# Redesigning a minibinder against a VRR-NUC domain-containing protein, one edit at a time

The target is the VRR-NUC domain-containing protein from Nesterenkonia, possibly a single domain of it.

Target sequence: MRRQHTKRMSEAELQSAVVDMLTLYGWKWHHETDSRKSKRGFPDFIAAHTSGRLMLIELKGYNSRGRLGKVTVEQQQWLDVWRQVGAWIDGHQISSHAWKPENLHSGAILRALDIRKR

Starting binder, 68 residues: MNFEGWTPEQRAVKREELEVFLRTFETQRDLLREIIAELSPGEARNPRRALAAANRSIRRTREALEKV

Here is the predicted structure of the unmutated complex.
């Protein structure tokens, strides 16, 4: 089995990279730091773009033992609920994402945050 | 939103969901206000539209919370 060699970023390192990209590409964000609210389905980041687009972001990183934090079943259920909210906000679109370091390295995060070409 | 016939357990789950929605929409409203304050009126058309949608969602969510 061929293993892709990606940097094992902690959640804090991934967060730092994502915050830098949010700033660079014209987003404002709120970072939820209260772990009790994260357990109640609040996303790590709530972001708004100068175009008026909105984004909900959950981040996972590797711990010191090299294990990736998991998106729990409850967290995935909340992400799925958020994907359906767009119709409820009078057609305003909210996208939601669960990102890990592999998504940074693949360019998926960059493509989602760089909406200047639209 | 109508909750007639819902069990207490169903209502509790929905209340928690609506509280998460409300917090999220209020945060989006505040972020959009910050964005709009930094833009010229011509640049702010789309974020103002999004702000109006966020405010309607806040109102609807608060109304649902009163009934659940």
């Amino acid at each position: 089995m061929r293993r892709q060699h990606t940097k094992r970023m902690s959640e804090a390192e991934l967060q730092s990279a994502v915050v830098d990209m949010l700033t660079l590409y014209g987003w404002k964000w709120h970072h939820e730091t209260d772990s009790r609210k994260s357990k109640r389905g609040f996303p790590d980041f709530i972001a708004a773009h100068t175009s008026g687009r909105l984004m909900l972001i959950e981040l996972k990183g590797y711990n010191s033992r090299g294990r990736l934090g998991k998106v729990t079943v409850e967290q995935q259920q909340w992400l799925d609920v958020w994907r359906q909210v767009g119709a409820w906000i009078d057609g305003h679109q909210i996208s939601s994402h669960a990102w890990k370091p592999e998504n940074l390295h693949s360019g998926a995060i960059l493509r989602a945050l760089d909406i200047r070409k639209r | 939103m109508n909750f007639e016939g819902w069990t207490p357990e169903q209502r509790a789950v929905k209340r928690e969901e609506l509280e998460v929605f409300l917090r999220t929409f209020e945060t989006q409203r505040d972020l959009l206000r910050e964005i709009i304050a930094e833009l010229s009126p011509g640049e702010a058309r789309n974020p103002r539209r999004a702000l109006a949608a966020a405010n309607r969602s806040i109102r609807r969510t608060r109304e649902a919370l009163e009934k659940v």

The structures here are modelled, and every effect on binding is a computed call from how a structure prediction model scored the interface, not a measurement.

## Round 1: S57->G

As a variant of the starting design, S57->G is predicted to be a stronger binder of the target. S57 sits on the binder's helix 2, against the target's I89. G57 has no side chain to offer and only grazes W88 and I89. Nearby, the binder's R60 gains a side-chain H-bond to the backbone of W88. That may help, but the contacts don't fully explain the gain. G57 is carried forward.

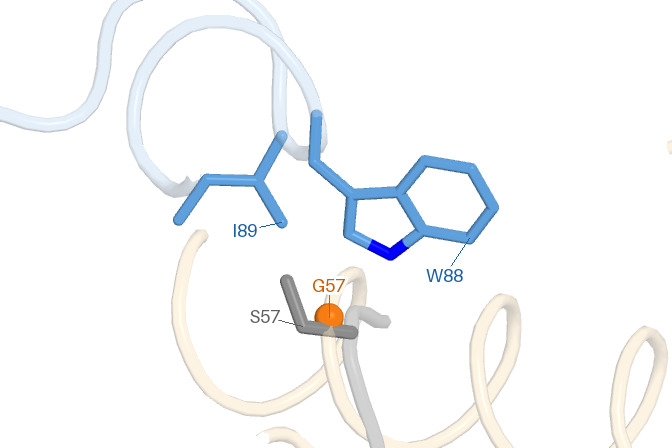
S57->G in close-up, with the old side chain in gray, the new one in orange and the target's W88 and I89 in blue. Here and below, any dashes link polar atoms that lie close in one sampled model; a bond that most other predictions lack is treated as absent in the text.

## Round 2: L31->D

The predicted binding call for L31->D against the target is a loss, and a large one. L31 is on helix 1 of the binder, nestled among the target's K28, W29, I46, A47 and A48. With D31 the model no longer settles on a placement it trusts, so there are no new contacts to read. The likely reason is that a charged side chain is a poor replacement for a greasy one in a mostly nonpolar pocket. The edit is dropped and L31 stays.

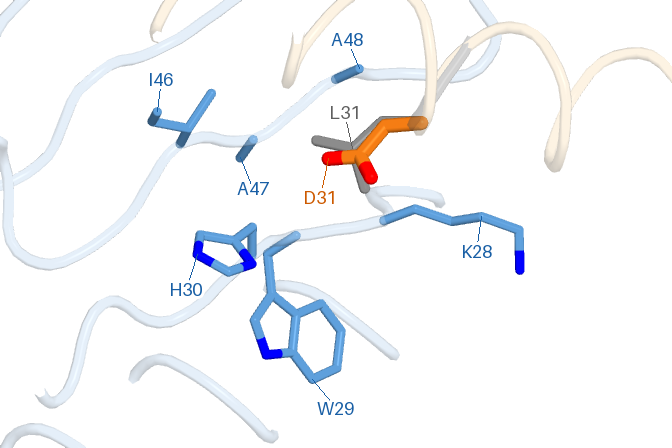
L31->D laid onto the earlier design's pose, with the target's K28, W29, H30, I46, A47 and A48.

## Round 3: T24->I

The entry for T24->I lists its predicted effect on binding as favorable. T24, on helix 1, touches the target's I46, L56 and W82. I24 keeps I46 and L56, gives up W82, and adds F42, P43 and V85. Around it, the binder's E16 picks up W78 while V20 lets go of F42. A fully nonpolar side chain probably suits these mostly nonpolar neighbors better than threonine, with its hydroxyl. I24 joins G57 in the running best.

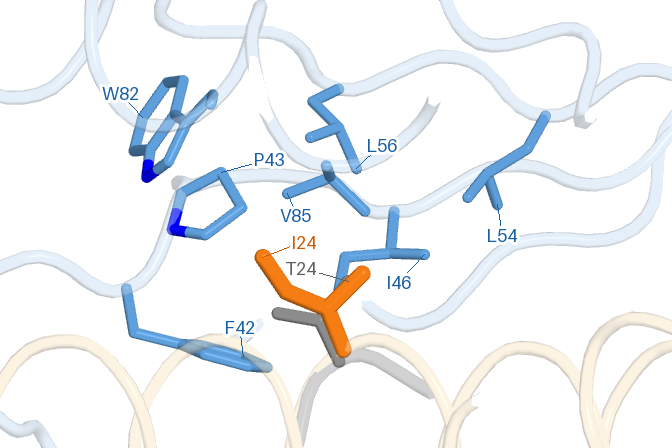
T24->I in close-up, with the target's F42, P43, I46, L54, L56, W82 and V85.

## Round 4: R56->K

Against the running best, R56->K likely ties on binding. This helix 2 residue is at the edge of the interface: R56 only brushes the target's I89, and K56 only brushes D90. Elsewhere, the binder's E16 loses its contact with W78. Both side chains are long and positively charged, and neither does much here, which fits a tie. The running best keeps R56.

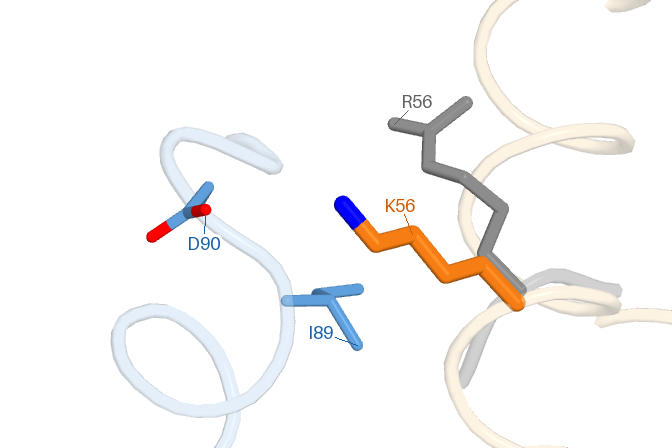
R56->K in close-up, with the target's I89 and D90.

## Round 5: I24->F

As a variant of the running best, I24->F is predicted to be a much weaker binder of the target. The new ring on helix 1 keeps L56 and V85 and reaches W82 and I94, but loses F42, P43 and I46. The binder's V20 and F21 gain contacts with the target, while E16, L18 and V20 each lose one. So F24 is not short of contacts. More likely, the bulky ring fits this spot poorly and shifts its neighbors. I24 stays.

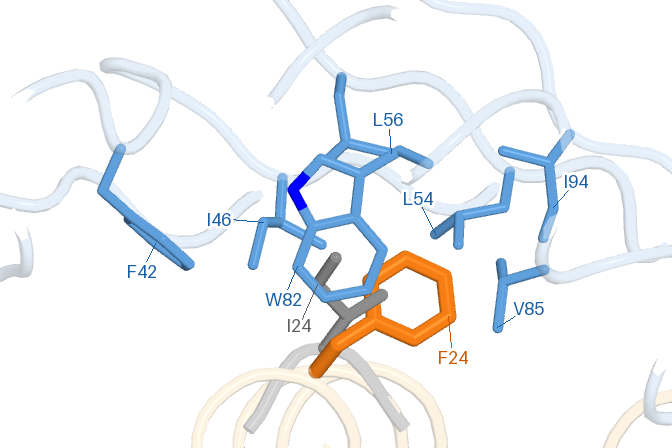
I24->F in close-up, with the target's F42, I46, L54, L56, W82, V85 and I94.

## Round 6: I35->M

The predicted binding call for I35->M against the target is no change, or close to it. Residue 35 lies further along helix 1, and both side chains rest on the same four target residues: K28, A48, H49 and T50. The binder's L31 also picks up H30. Swapping one nonpolar side chain for another of similar size plausibly leaves this patch as well covered as before. I35 is kept.

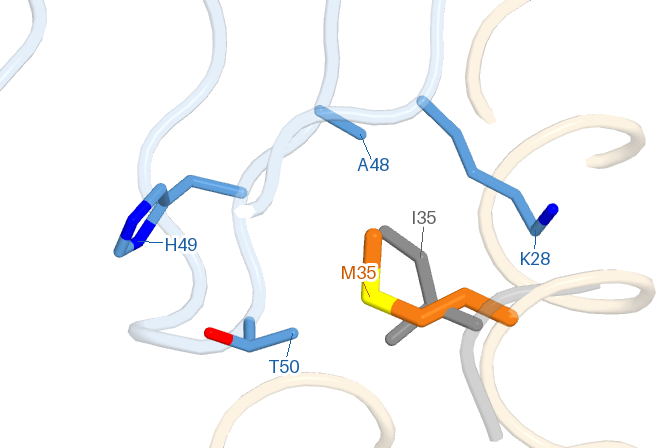
I35->M in close-up, with the target's K28, A48, H49 and T50.

## Round 7: I24->V

The entry for I24->V lists its predicted effect on binding as roughly null. V24 is left with only L56 of the five target residues I24 touches, and the binder's R23 loses its salt bridge with E32. On a contact count this looks like a setback, yet the prediction barely moves. Valine is still nonpolar and compact, and that may be most of what this position needs. The running best keeps I24.

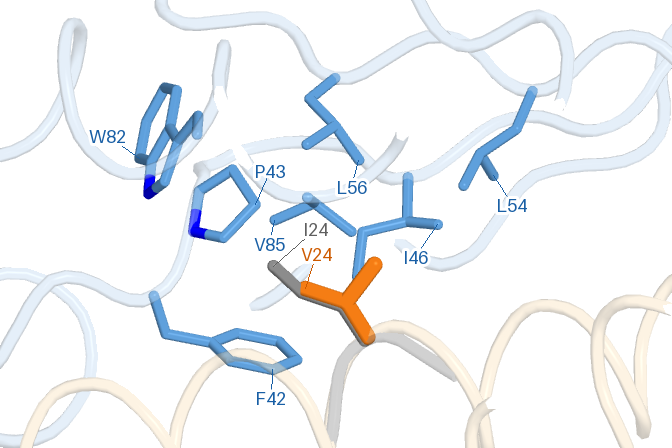
I24->V in close-up, with the target's F42, P43, I46, L54, L56, W82 and V85.

## Round 8: L31->E

Against the running best, L31->E likely loses on binding, by a wide margin. This is the helix 1 position that sits among the target's K28, W29, I46, A47 and A48. As with D31, the model finds no placement it can stand behind. Glutamate is longer than aspartate but carries the same charge, so the charge itself is the likely problem, and having K28 nearby doesn't rescue it. L31 stays.

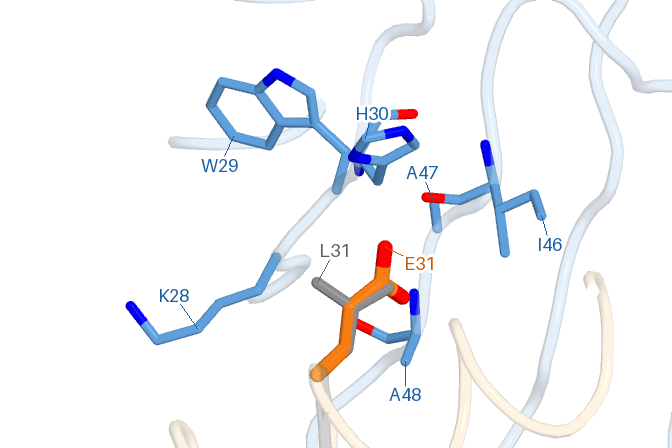
L31->E laid onto the earlier design's pose, with the target's K28, W29, H30, I46, A47 and A48.

## Round 9: A53->T

As a variant of the running best, A53->T is predicted to be a far weaker binder of the target. A53 is on helix 2 and touches the target's H92; T53 touches I89 instead. The binder's R56 gains a side-chain H-bond to the backbone of D90 and I24 reaches W82, while E16, E17 and V20 each lose a contact. The listed contacts don't account for so large a drop. A53 is retained.

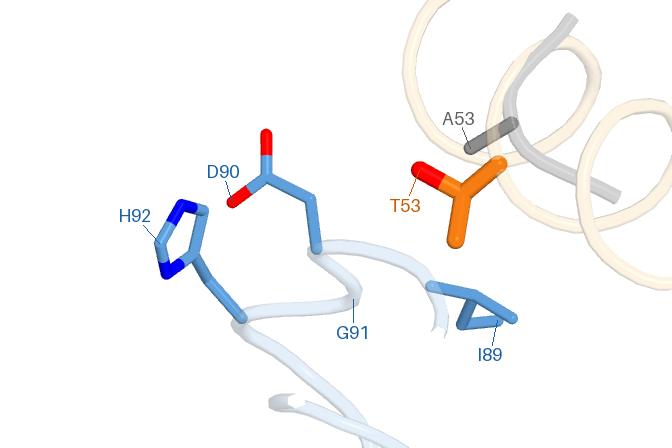
A53->T in close-up, with the target's I89, D90, G91 and H92.

## Round 10: P47->A

The predicted binding call for P47->A against the target is essentially no change. P47, near the start of the binder's helix 2, skims T50 and G52, and A47 skims only T50. L39 of the binder gains T50 and L32 loses A48. A residue this lightly engaged probably has little to lose. P47 stays in the running best.

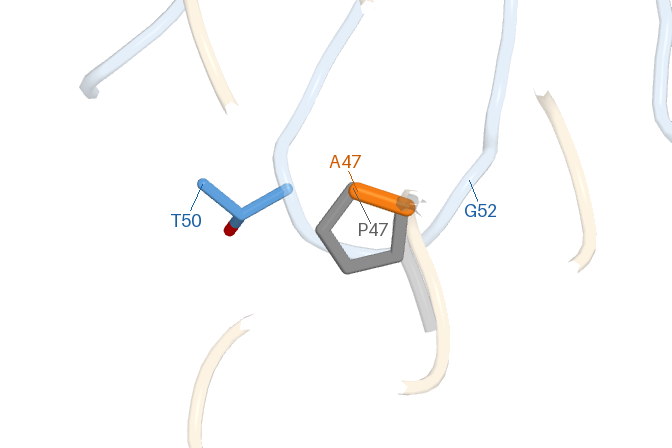
P47->A in close-up, with the target's T50 and G52.

## Round 11: Q28->Y

The entry for Q28->Y lists its predicted effect on binding as favorable. Q28, on helix 1, rests on the target's L54. Y28 keeps L54, adds A48, and makes a side-chain H-bond to the backbone of G52. On helix 2, R56 forms a salt bridge with D90, A53 moves from H92 to I89, and T61 loses an H-bond to W88. The simplest inference is that a large aromatic ring covers this nonpolar patch better than glutamine does. Y28 is carried forward with G57 and I24.

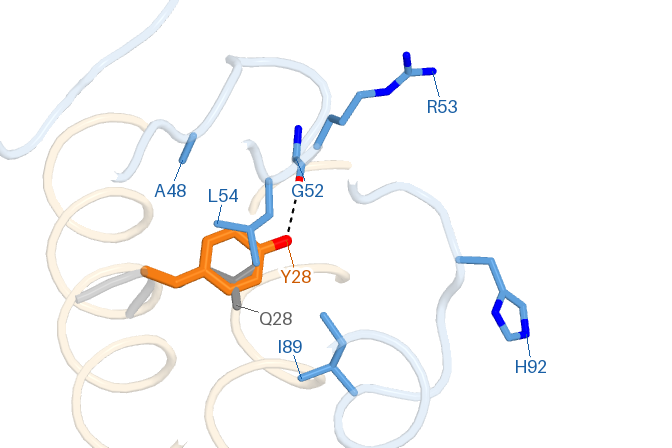
Q28->Y in close-up, with the target's A48, G52, R53, L54, I89 and H92.

## Round 12: F21->V

Against the running best, F21->V likely ties on binding. F21 is on helix 1 against the target's V81, V85 and W88. The smaller V21 holds V85 and W88 but not V81. The binder's I24 gains W82, and R60 loses its H-bond to the backbone of W88. Both side chains are nonpolar, so the character of the contact survives even as its area shrinks. F21 is kept.

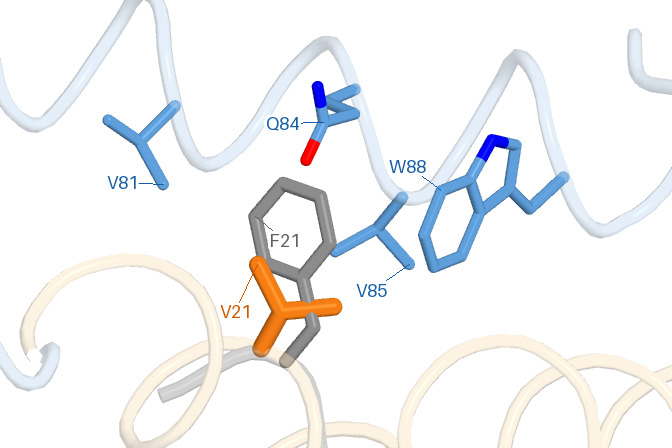
F21->V in close-up, with the target's V81, Q84, V85 and W88.

## Round 13: V20->E

As a variant of the running best, V20->E is predicted to be a weaker binder of the target. V20, on helix 1, touches G41 and W78. E20 forms a salt bridge with the target's R40 and touches F42 and W78. Meanwhile the binder's R23 loses its salt bridge with E32, and L32 loses A48. The new charge pair evidently doesn't pay for itself, perhaps because a charged side chain suits the aromatic surroundings less well. V20 stays.

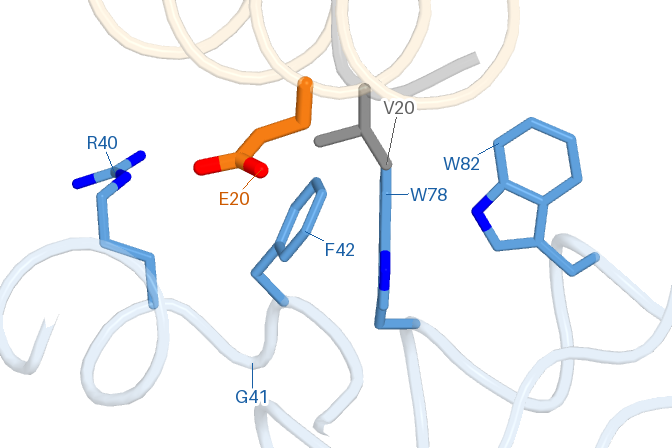
V20->E in close-up, with the target's R40, G41, F42, W78 and W82.

## Round 14: A53->R

The predicted binding call for A53->R against the target is about even. R53 keeps the contact with the target's I89 and adds H92, including an H-bond to it, and the binder's T61 regains an H-bond to W88. These extras bring no predicted benefit. Arginine is far larger than threonine, so size alone can't explain why T53 fared so badly, though the two were tried on different backgrounds. A53 remains.

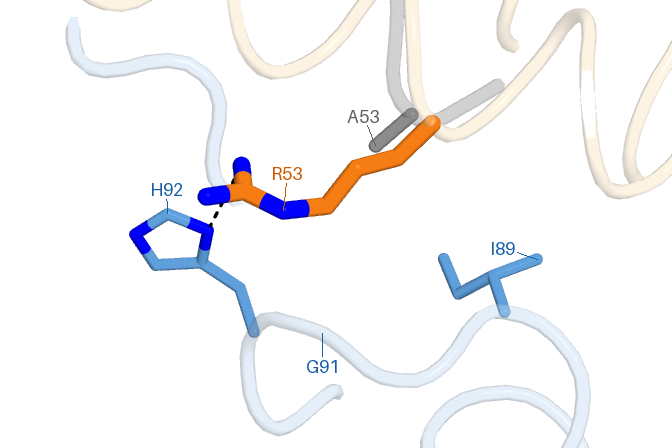
A53->R in close-up, with the target's I89, G91 and H92.

## Round 15: A50->T

The entry for A50->T lists its predicted effect on binding as unfavorable. A50 is on helix 2, up against the target's G52. T50 still touches G52, adds L54, and makes a side-chain H-bond to the backbone of G52. But the binder's Y28 gives up its own H-bond there along with A48, shifting to I46 and the backbone of M55, and E17 loses W78. The extra bulk may be crowding a tight spot. A50 is kept.

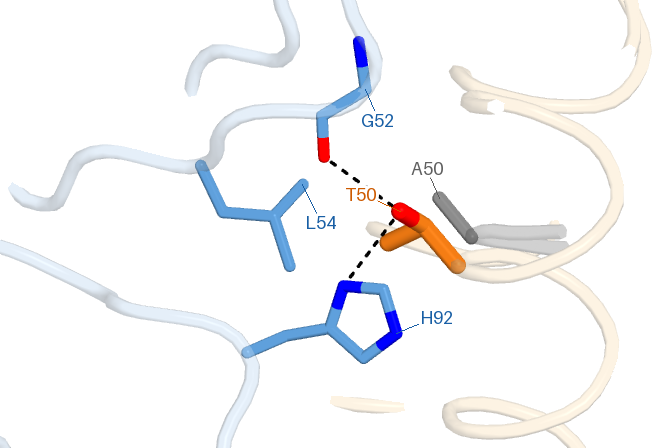
A50->T in close-up, with the target's G52, L54 and H92.

## Round 16: E34->D

Against the running best, E34->D likely ties on binding. E34, on helix 1, just grazes the target's K28, while D34 makes firmer contact with it. P47 of the binder also gains T50. The negative charge is the same in both, which fits the lack of any clear shift. E34 stays.

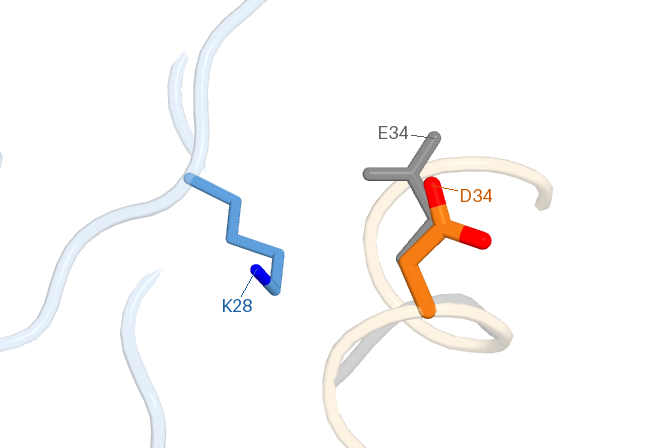
E34->D in close-up, with the target's K28.

## Round 17: Y28->F

As a variant of the running best, Y28->F is predicted to be about as effective a binder of the target. F28 can't make the side-chain H-bond to the backbone of G52, and it loses A48. It keeps L54 and adds I46, M55, L56 and I94. The binder's E16 loses a salt bridge with R40, while L32, P47 and A50 each gain a contact. The aromatic ring therefore seems to matter more than the hydroxyl. The running best keeps Y28.

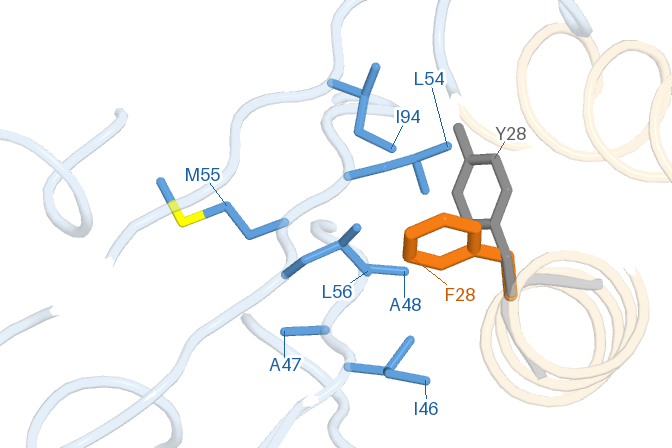
Y28->F in close-up, with the target's I46, A47, A48, L54, M55, L56 and I94.

## Round 18: E38->A

The predicted binding call for E38->A against the target is little or no change. E38, toward the end of helix 1, forms a salt bridge with the target's K28, and A38 has no lasting contact at all. The binder's A53 gains H92. This salt bridge looks dispensable, perhaps because it sits in a polar, exposed setting. E38 stays.

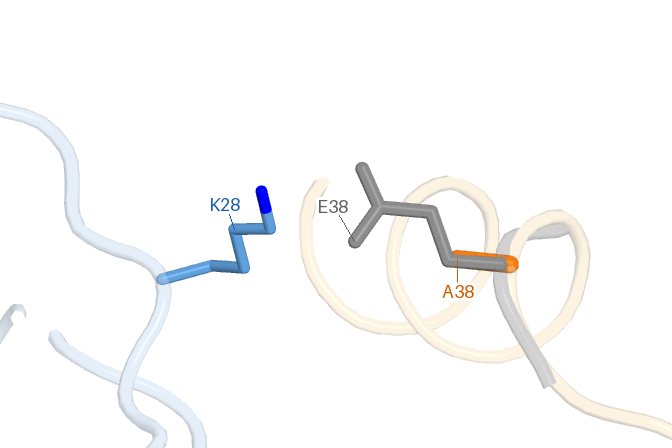
E38->A in close-up, with the target's K28.

## The final design

The overall best is the starting design plus S57->G, T24->I and Q28->Y, and it is predicted to bind far better than the start.

Final binder: MNFEGWTPEQRAVKREELEVFLRIFETYRDLLREIIAELSPGEARNPRRALAAANRGIRRTREALEKV

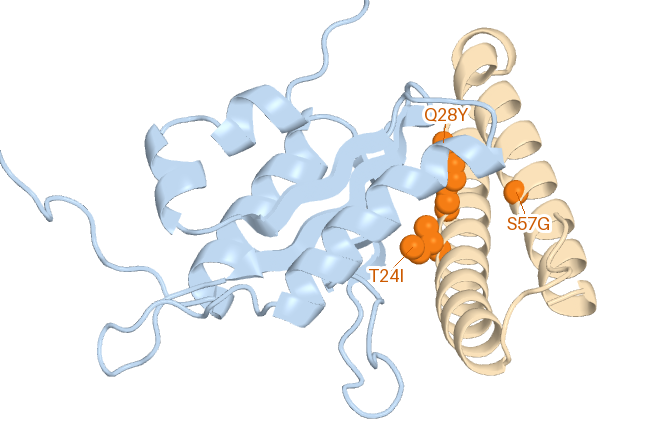
The whole final complex, with the target in pale blue, the binder in pale orange and the side chains that differ from the start as orange spheres.

## What this target wants from a binder

The predictions favor a helix 1 with a nonpolar face. Position 31 is the clearest case: it wants a nonpolar side chain such as leucine among W29, I46, A47 and A48, and both acids there are predicted to be ruinous. Position 24 favors a compact nonpolar residue: isoleucine beats threonine, valine roughly matches isoleucine, and phenylalanine is much worse. Position 28 favors an aromatic ring over L54, with or without the hydroxyl. Position 20 is better as valine than glutamate, even though glutamate gains a salt bridge. Positions 21 and 35 tolerate a change of nonpolar side chain.

On helix 2, the predictions favor small residues at 50, beside G52, and at 57, near I89 and W88. Position 53 is harder to read: alanine and arginine come out alike and threonine far worse, with no clear reason in the contacts.

At the polar edge, adding or removing a single charge contact counts for little in these predictions, as positions 34 and 38 show. The things to avoid are acids in the nonpolar patch, a bulky ring at 24, and extra bulk at 50.